Substitutions in an antibody Fv modelled against a STY4528 family protein

A helical methionine, with basic residues nearby, marks this site on the STY4528 family pathogenicity island replication protein of Enterobacteriaceae. All structures and binding outcomes here come from computation rather than experiment.

Target sequence: MKSDDRLLFLSNPQQSVPKRLLLARNLSPREKFTWQLLRLHACDDGSGVFPSYNELQGWLSDQPESEKASRSTVSNALMMLRITRWLSLCQRLRDEQSGRITGNLYALHDAPLTHADACRMDS

Starting Fv: VH: EVQLVESGGGLIQPGGSLRLSCAASGLTFDVYLMSWVRQAPGKGLEWVSVIRDYTTINYADSVKGRFTISRDNSKNTLYLQMNSLRAEDTAVYYCARFSIEDSSWGQGTLVTVSS VL: DIQMTQSPSSLSASVGDRVTITCQASQDIFFLLNWYQQKPGKAPKLLIYDADFLQTGVPSRFSGSGSGTDFTFTISSLQPEDIATYYCQQFDPPNITFGQGTRLEIK

Here is the predicted structure of the unmutated complex.
């Protein structure tokens, strides 16, 4: 698990859940809900903490008060957000002392974006 | 543990048809991106088709119009209907489940297309 | 379809050697690249996803790097059990494309 992953929100922070997300035909309701769970944790300055698999497993269960969703269920939801361009992996985070990769920076989108558009950090 | 078992391979003449099946266990089948990948004898891996659900389907150009991928979530089974078979379709056909952090593969089923 | 070009097509190395395999995509695929190992008569096995993350249970001697169009797979100290064919895979549905493979042999 990548416990140090960060989550940036690329949008106007005053926007509600995007209509394009809710009406998208290439995402399931669970995947649309996963977007919203990520939005809850995202920050405009990139300081948001990506929820753990364990947390997402709990929130994505189909059975209230029952078992967690599987790790594969969580992985599939995140995969679909990435391949439909609602979530982008933008950067490897490194420990400055060791140079080892400690986590990832993801950008969460309020519209589908190419990786280039989502991950351009120069402005 | 995810297990994928392919069946339905065999010898067929050019122009013939064959239906492959892949039985899946150890996963919630209806939420997964499932795929067929083939490997001709002594050659590399070639992706054939992908399905997630009835609305997300794609094919390699080499098989478009001839192959049809489908799934039956009540039976946890993936299918590949292969029509108008050609000698170049001869390969081991793998059933695979792909995600970002994982992939699961069957052991493959051999399809031989020859006169 | 994009094209994935692997180099070399085959190589032979001694136990303990550092082995490097490269993969070039015909267009920008960002980090969306996996590395697979396939032993004779077996299904492929995922080793590395998203260019540089090791799959659970994969030995740390395996590593990947790169982004965009140029990617590298490295075995830091070759072991006898690493005899296999290695494939890069672009994973950007609706298209999934494999490189042509690199056959690795122990000298």

Numbering is sequential along each chain; binder residues are labelled VH or VL, and all others are the target's. Initially, VH Leu33, VH Ile100 and VL Phe91 surround that methionine, Met79, while VL Asp50, VL Asp52 and VL Asp92 pair with Arg82, Arg92 and Arg85, respectively. Each design is built on, and compared with, the best design so far.

(1) VH Thr56Ala is predicted to be advantageous and is kept. Neither side chain at this CDR-H2 position steadily touches the target, so any benefit is presumably indirect. Elsewhere, VH Ile100 reaches Ile83, and VL Asp28 reaches His115 and Ala116.

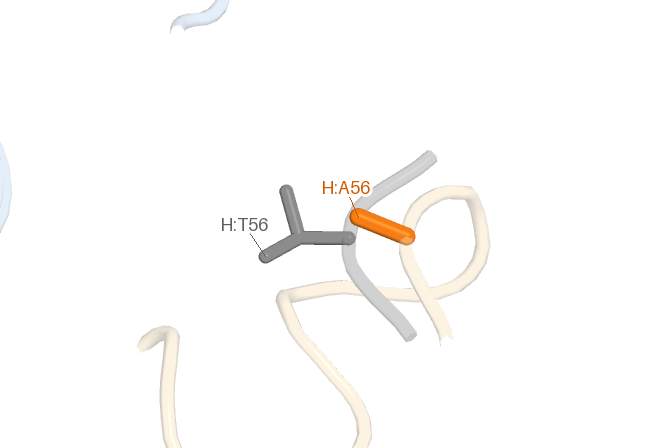
VH Thr56Ala, with the old side chain gray and the new one orange; target residues, blue in close-ups, are too distant to appear. Only one of the repeated predictions is pictured each time, with dashes for its possible hydrogen bonds; the text goes by what most predictions agree on, which may be fewer bonds.

(2) VH Phe98Tyr/Ile100Phe underperforms in silico and is dropped. In CDR-H3, VH Tyr98 packs more closely on Met79, and VH Phe100 gains a backbone hydrogen bond to Ser75 but loses Ile83. Branched isoleucine may fit this nonpolar patch better than a flat ring, although neither substitution is tested alone.

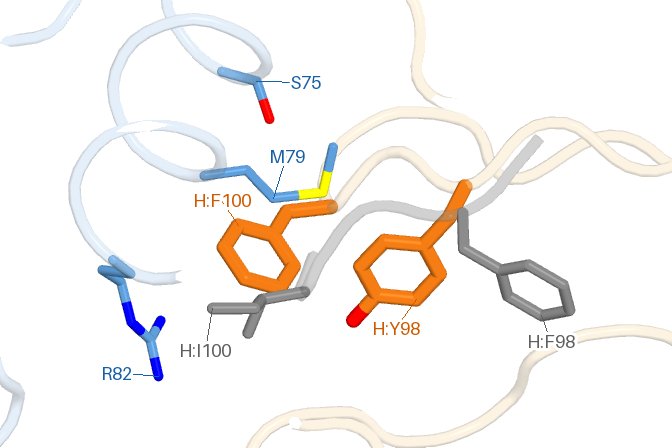
VH Phe98Tyr/Ile100Phe with Ser75, Met79 and Arg82.

(3) VL Tyr49Pro/Asp50Ser gives a large predicted loss and is discarded. No reliable binding arrangement emerges. Serine cannot reproduce the salt bridge from VL Asp50, in CDR-L2, to Arg82, and proline may distort the adjoining framework, where the tyrosine only grazed Arg92.

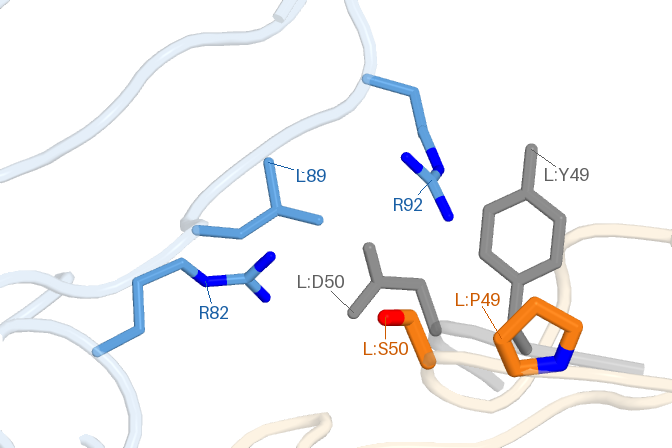
VL Tyr49Pro/Asp50Ser with Arg82, Leu89 and Arg92.

(4) VH Ser99Thr is predicted to be tolerated, without displacing the best design so far. The added methyl group turns a marginal contact with Met79 into packing, while a few VL contacts disappear, perhaps offsetting it.

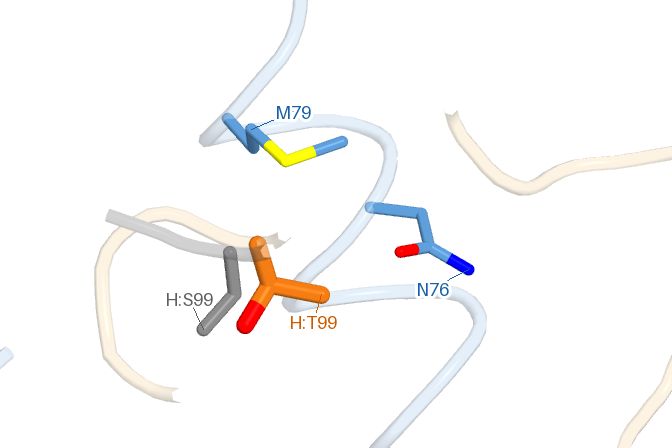
VH Ser99Thr with Asn76 and Met79.

(5) VL Tyr49Lys/Asp52Ser is predicted to be severely damaging and is set aside. The Fv cannot be placed with confidence. Removing the CDR-L2 salt bridge to Arg92 while adding a positive charge nearby plausibly makes a poor match for this basic surface.

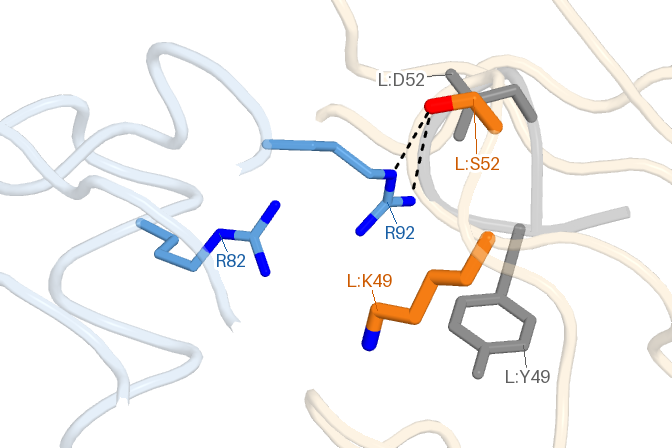
VL Tyr49Lys/Asp52Ser with Arg82 and Arg92.

(6) VH Arg52Leu/VL Phe91Met yields a predicted loss and is not retained. The leucine keeps Met80 and reaches Ile83, but forfeits the arginine's salt bridge to Glu31. In CDR-L3, methionine only brushes Ile83, on which the phenylalanine rested. The Fv also shifts, and either substitution could be responsible.

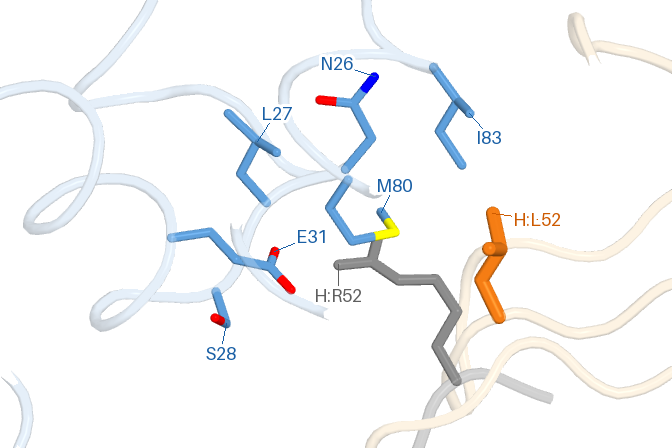
VH Arg52Leu with Glu31, Met80 and Ile83.

(7) VH Asp53Asn/Ser99Thr with VL Phe30Gly/Phe53Asp outperforms in silico and is carried forward. VL Asp53 forms salt bridges with Lys2 and Arg92, where phenylalanine had merely packed. VL Gly30 gives up packing on Ser88, Ala118 and Cys119, VH Thr99 lightly touches Ser75 and Met79, and VH position 53 still lacks a stable contact. Charge pairing is a plausible explanation, but the Fv repositions and no single substitution can be credited.

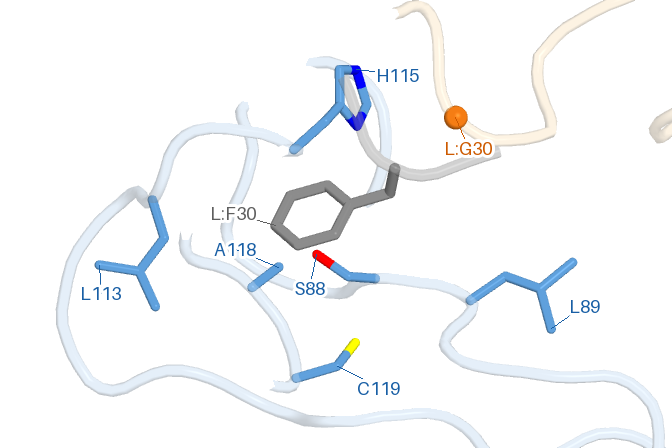
VL Phe30Gly with Ser88, His115, Ala118 and Cys119.

(8) VH Thr99Asp/VL Asp50Thr underperforms badly in silico and is dropped. The model finds no convincing complex. The Arg82 salt bridge is again removed, this time with VL Tyr49 intact, but placing a carboxylate beside nonpolar Met79 could also be costly.

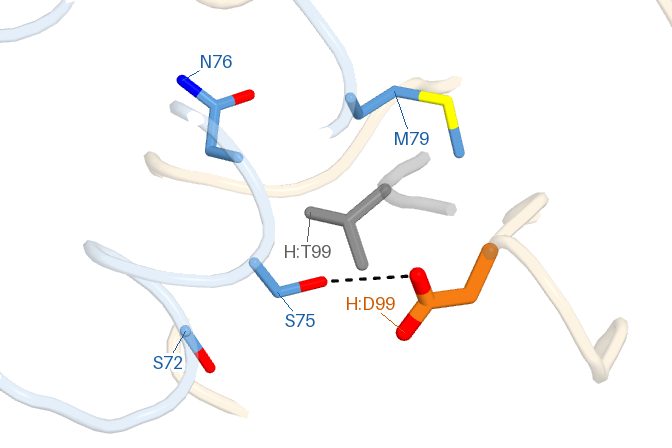
VH Thr99Asp with Ser75, Asn76 and Met79.

(9) VL Asp92Lys is predicted to be damaging, so the aspartate stays. This CDR-L3 residue had a salt bridge to Arg85 and a hydrogen bond to His115. Lysine loses both and lies against Arg85, suggesting that repulsion replaces attraction.

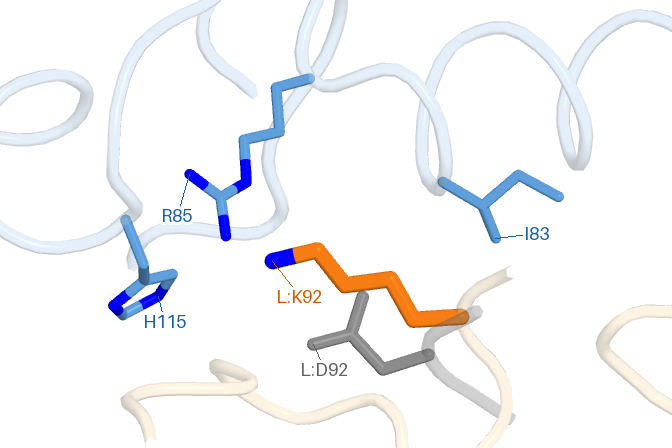
VL Asp92Lys with Ile83, Arg85 and His115.

(10) VL Asp28Phe/Ile29Met/Phe31Leu/Leu32Met produces a predicted loss and is discarded. Within CDR-L1, VL Phe28 and VL Met32 pack on His115, VL Met29 loses a faint contact with it, and VL Leu31 preserves packing on Leu89 and Arg92. VL Asp92 loses its hydrogen bond to His115, so the added nonpolar contact may come at the expense of a polar one.

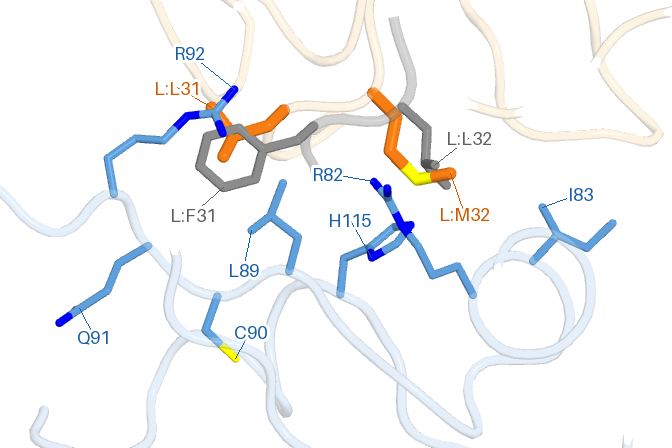
VL Phe31Leu/Leu32Met with Leu89, Arg92 and His115.

(11) VL Phe31Met underperforms in silico and is not kept. Methionine maintains contact with Leu89 but not Arg92. A broad aromatic ring probably spans these two strand residues better than a slender, flexible chain.

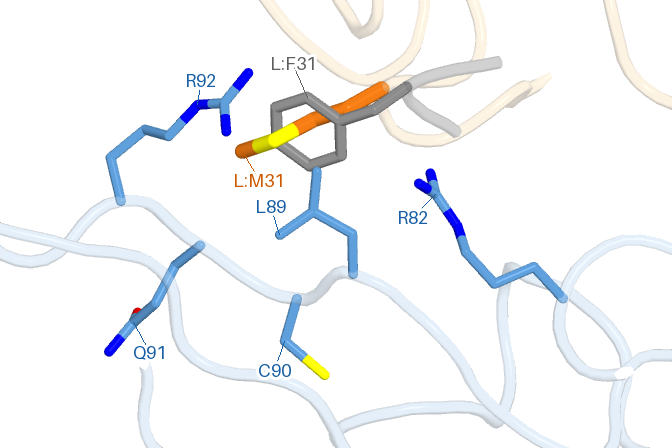
VL Phe31Met with Leu89, Cys90 and Arg92.

(12) VL Gly30Arg brings a predicted loss, and glycine remains. Where glycine just skimmed His115, arginine hydrogen-bonds to Ser88 but puts positive charge near Arg85. That repulsion, together with the lost bond between VL Asp92 and His115, may outweigh the new contact.

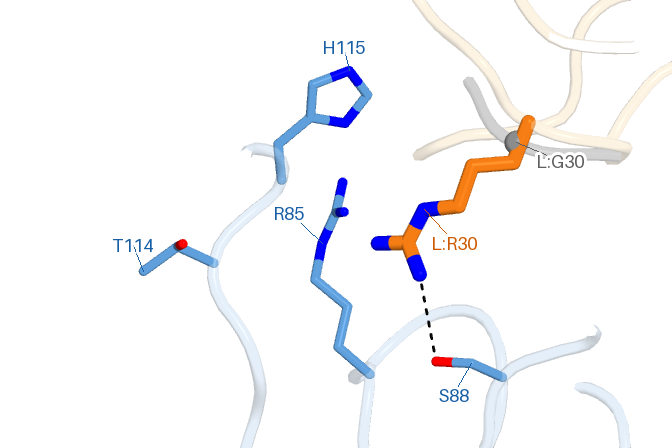
VL Gly30Arg with Arg85, Ser88 and His115.

(13) VH Tyr54Ser/Glu101Asp gives a predicted gain and becomes the best design so far. VH position 54 has no persistent contact before or after. In CDR-H3, the shorter acid gives up a bond to the Met1 backbone and packing on Tyr53, keeps its hydrogen bond to Tyr53, and adds an Arg71 salt bridge and hydrogen bonds to Ser75. VH Ile100 also engages Ser75. This polar network may explain the gain, although the aspartate is not tested alone.

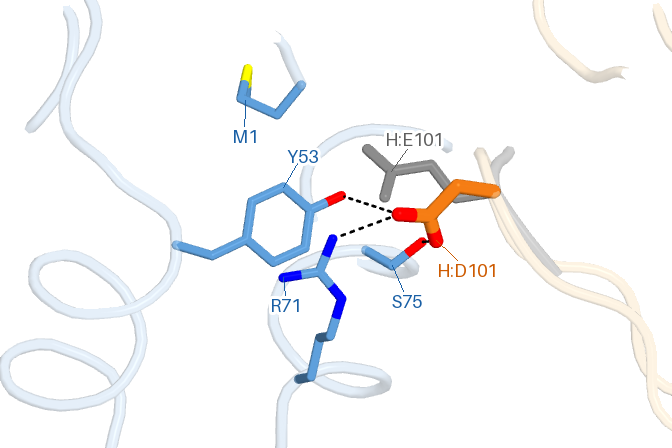
VH Glu101Asp with Met1, Tyr53, Arg71 and Ser75.

(14) VH Tyr32Asn/Phe98Arg with VL Tyr49Glu/Asp50Lys is predicted to be highly damaging and is abandoned. No dependable pose is obtained. Lysine reverses the charge that paired with Arg82, and glutamate replaces a framework tyrosine that grazed Met1. In VH, the ring packing on Ser72 and Asn76 is removed and a charge is introduced near Met79. Any of these could contribute.

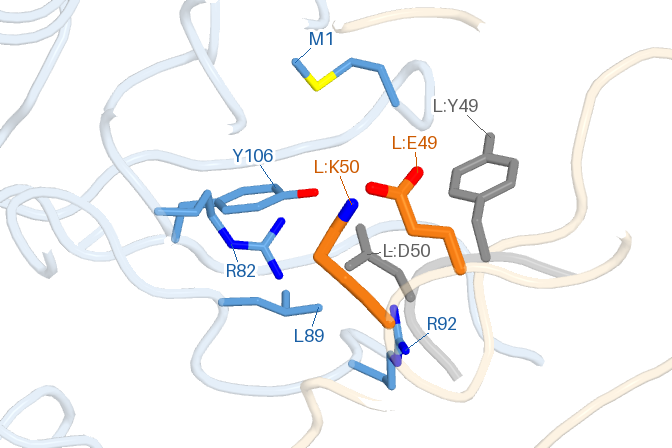
VL Tyr49Glu/Asp50Lys with Arg82, Leu89 and Arg92.

(15) VH Val31Asp is predicted to be advantageous and is retained. This CDR-H1 position makes the same backbone hydrogen bond to Asn76 as before, so direct contacts do not explain the gain. Longer-range attraction to nearby Arg30 is one possibility.

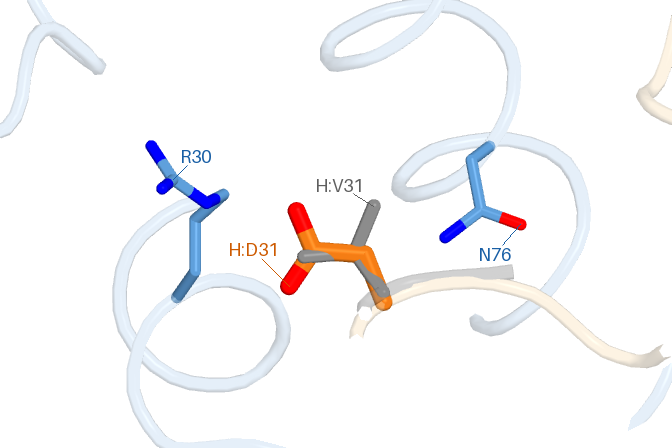
VH Val31Asp with Arg30 and Asn76.

Design 15 is the best overall, with a confidently modelled interface and a large predicted gain over the start. It carries VH Val31Asp/Asp53Asn/Tyr54Ser/Thr56Ala/Ser99Thr/Glu101Asp and VL Phe30Gly/Phe53Asp.

Final Fv: VH: EVQLVESGGGLIQPGGSLRLSCAASGLTFDDYLMSWVRQAPGKGLEWVSVIRNSTAINYADSVKGRFTISRDNSKNTLYLQMNSLRAEDTAVYYCARFTIDDSSWGQGTLVTVSS VL: DIQMTQSPSSLSASVGDRVTITCQASQDIGFLLNWYQQKPGKAPKLLIYDADDLQTGVPSRFSGSGSGTDFTFTISSLQPEDIATYYCQQFDPPNITFGQGTRLEIK

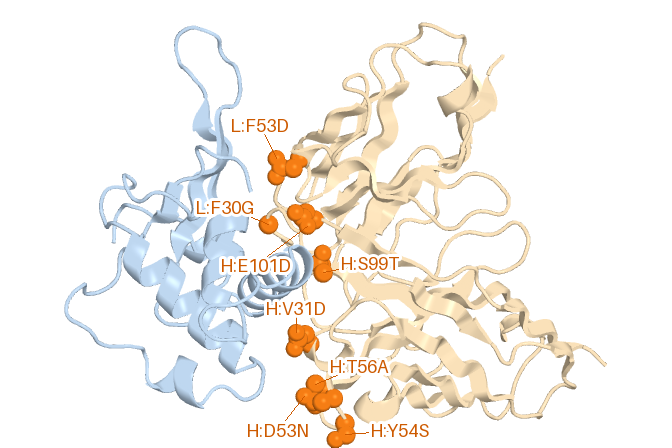
The final complex, with the target pale blue, the binder pale orange and side chains differing from the start as orange spheres.

The predictions favor a nonpolar center bordered by acidic side chains. VH Leu33, VH Ile100, VL Phe91 and VL Pro93 cover Met79, Met80 and Ile83, while aromatic rings at VH 32 and VL 31 rest on Ser72/Asn76 and Leu89/Arg92. Aspartates meet Arg82 from VL 50, Arg92 and Lys2 from VL 52 and 53, Arg85 from VL 92, and Arg71 from VH 101. Aspartate is also preferred to valine at VH 31, whereas VH Arg52 supplies a positive partner for Glu31. Single substitutions argue against positive charge near Arg85 and against methionine at VL 31. Replacing VL Tyr49, VL Asp50 or VL Asp52 also looks best avoided: every design that does so suffers a large predicted loss, although none isolates the cause.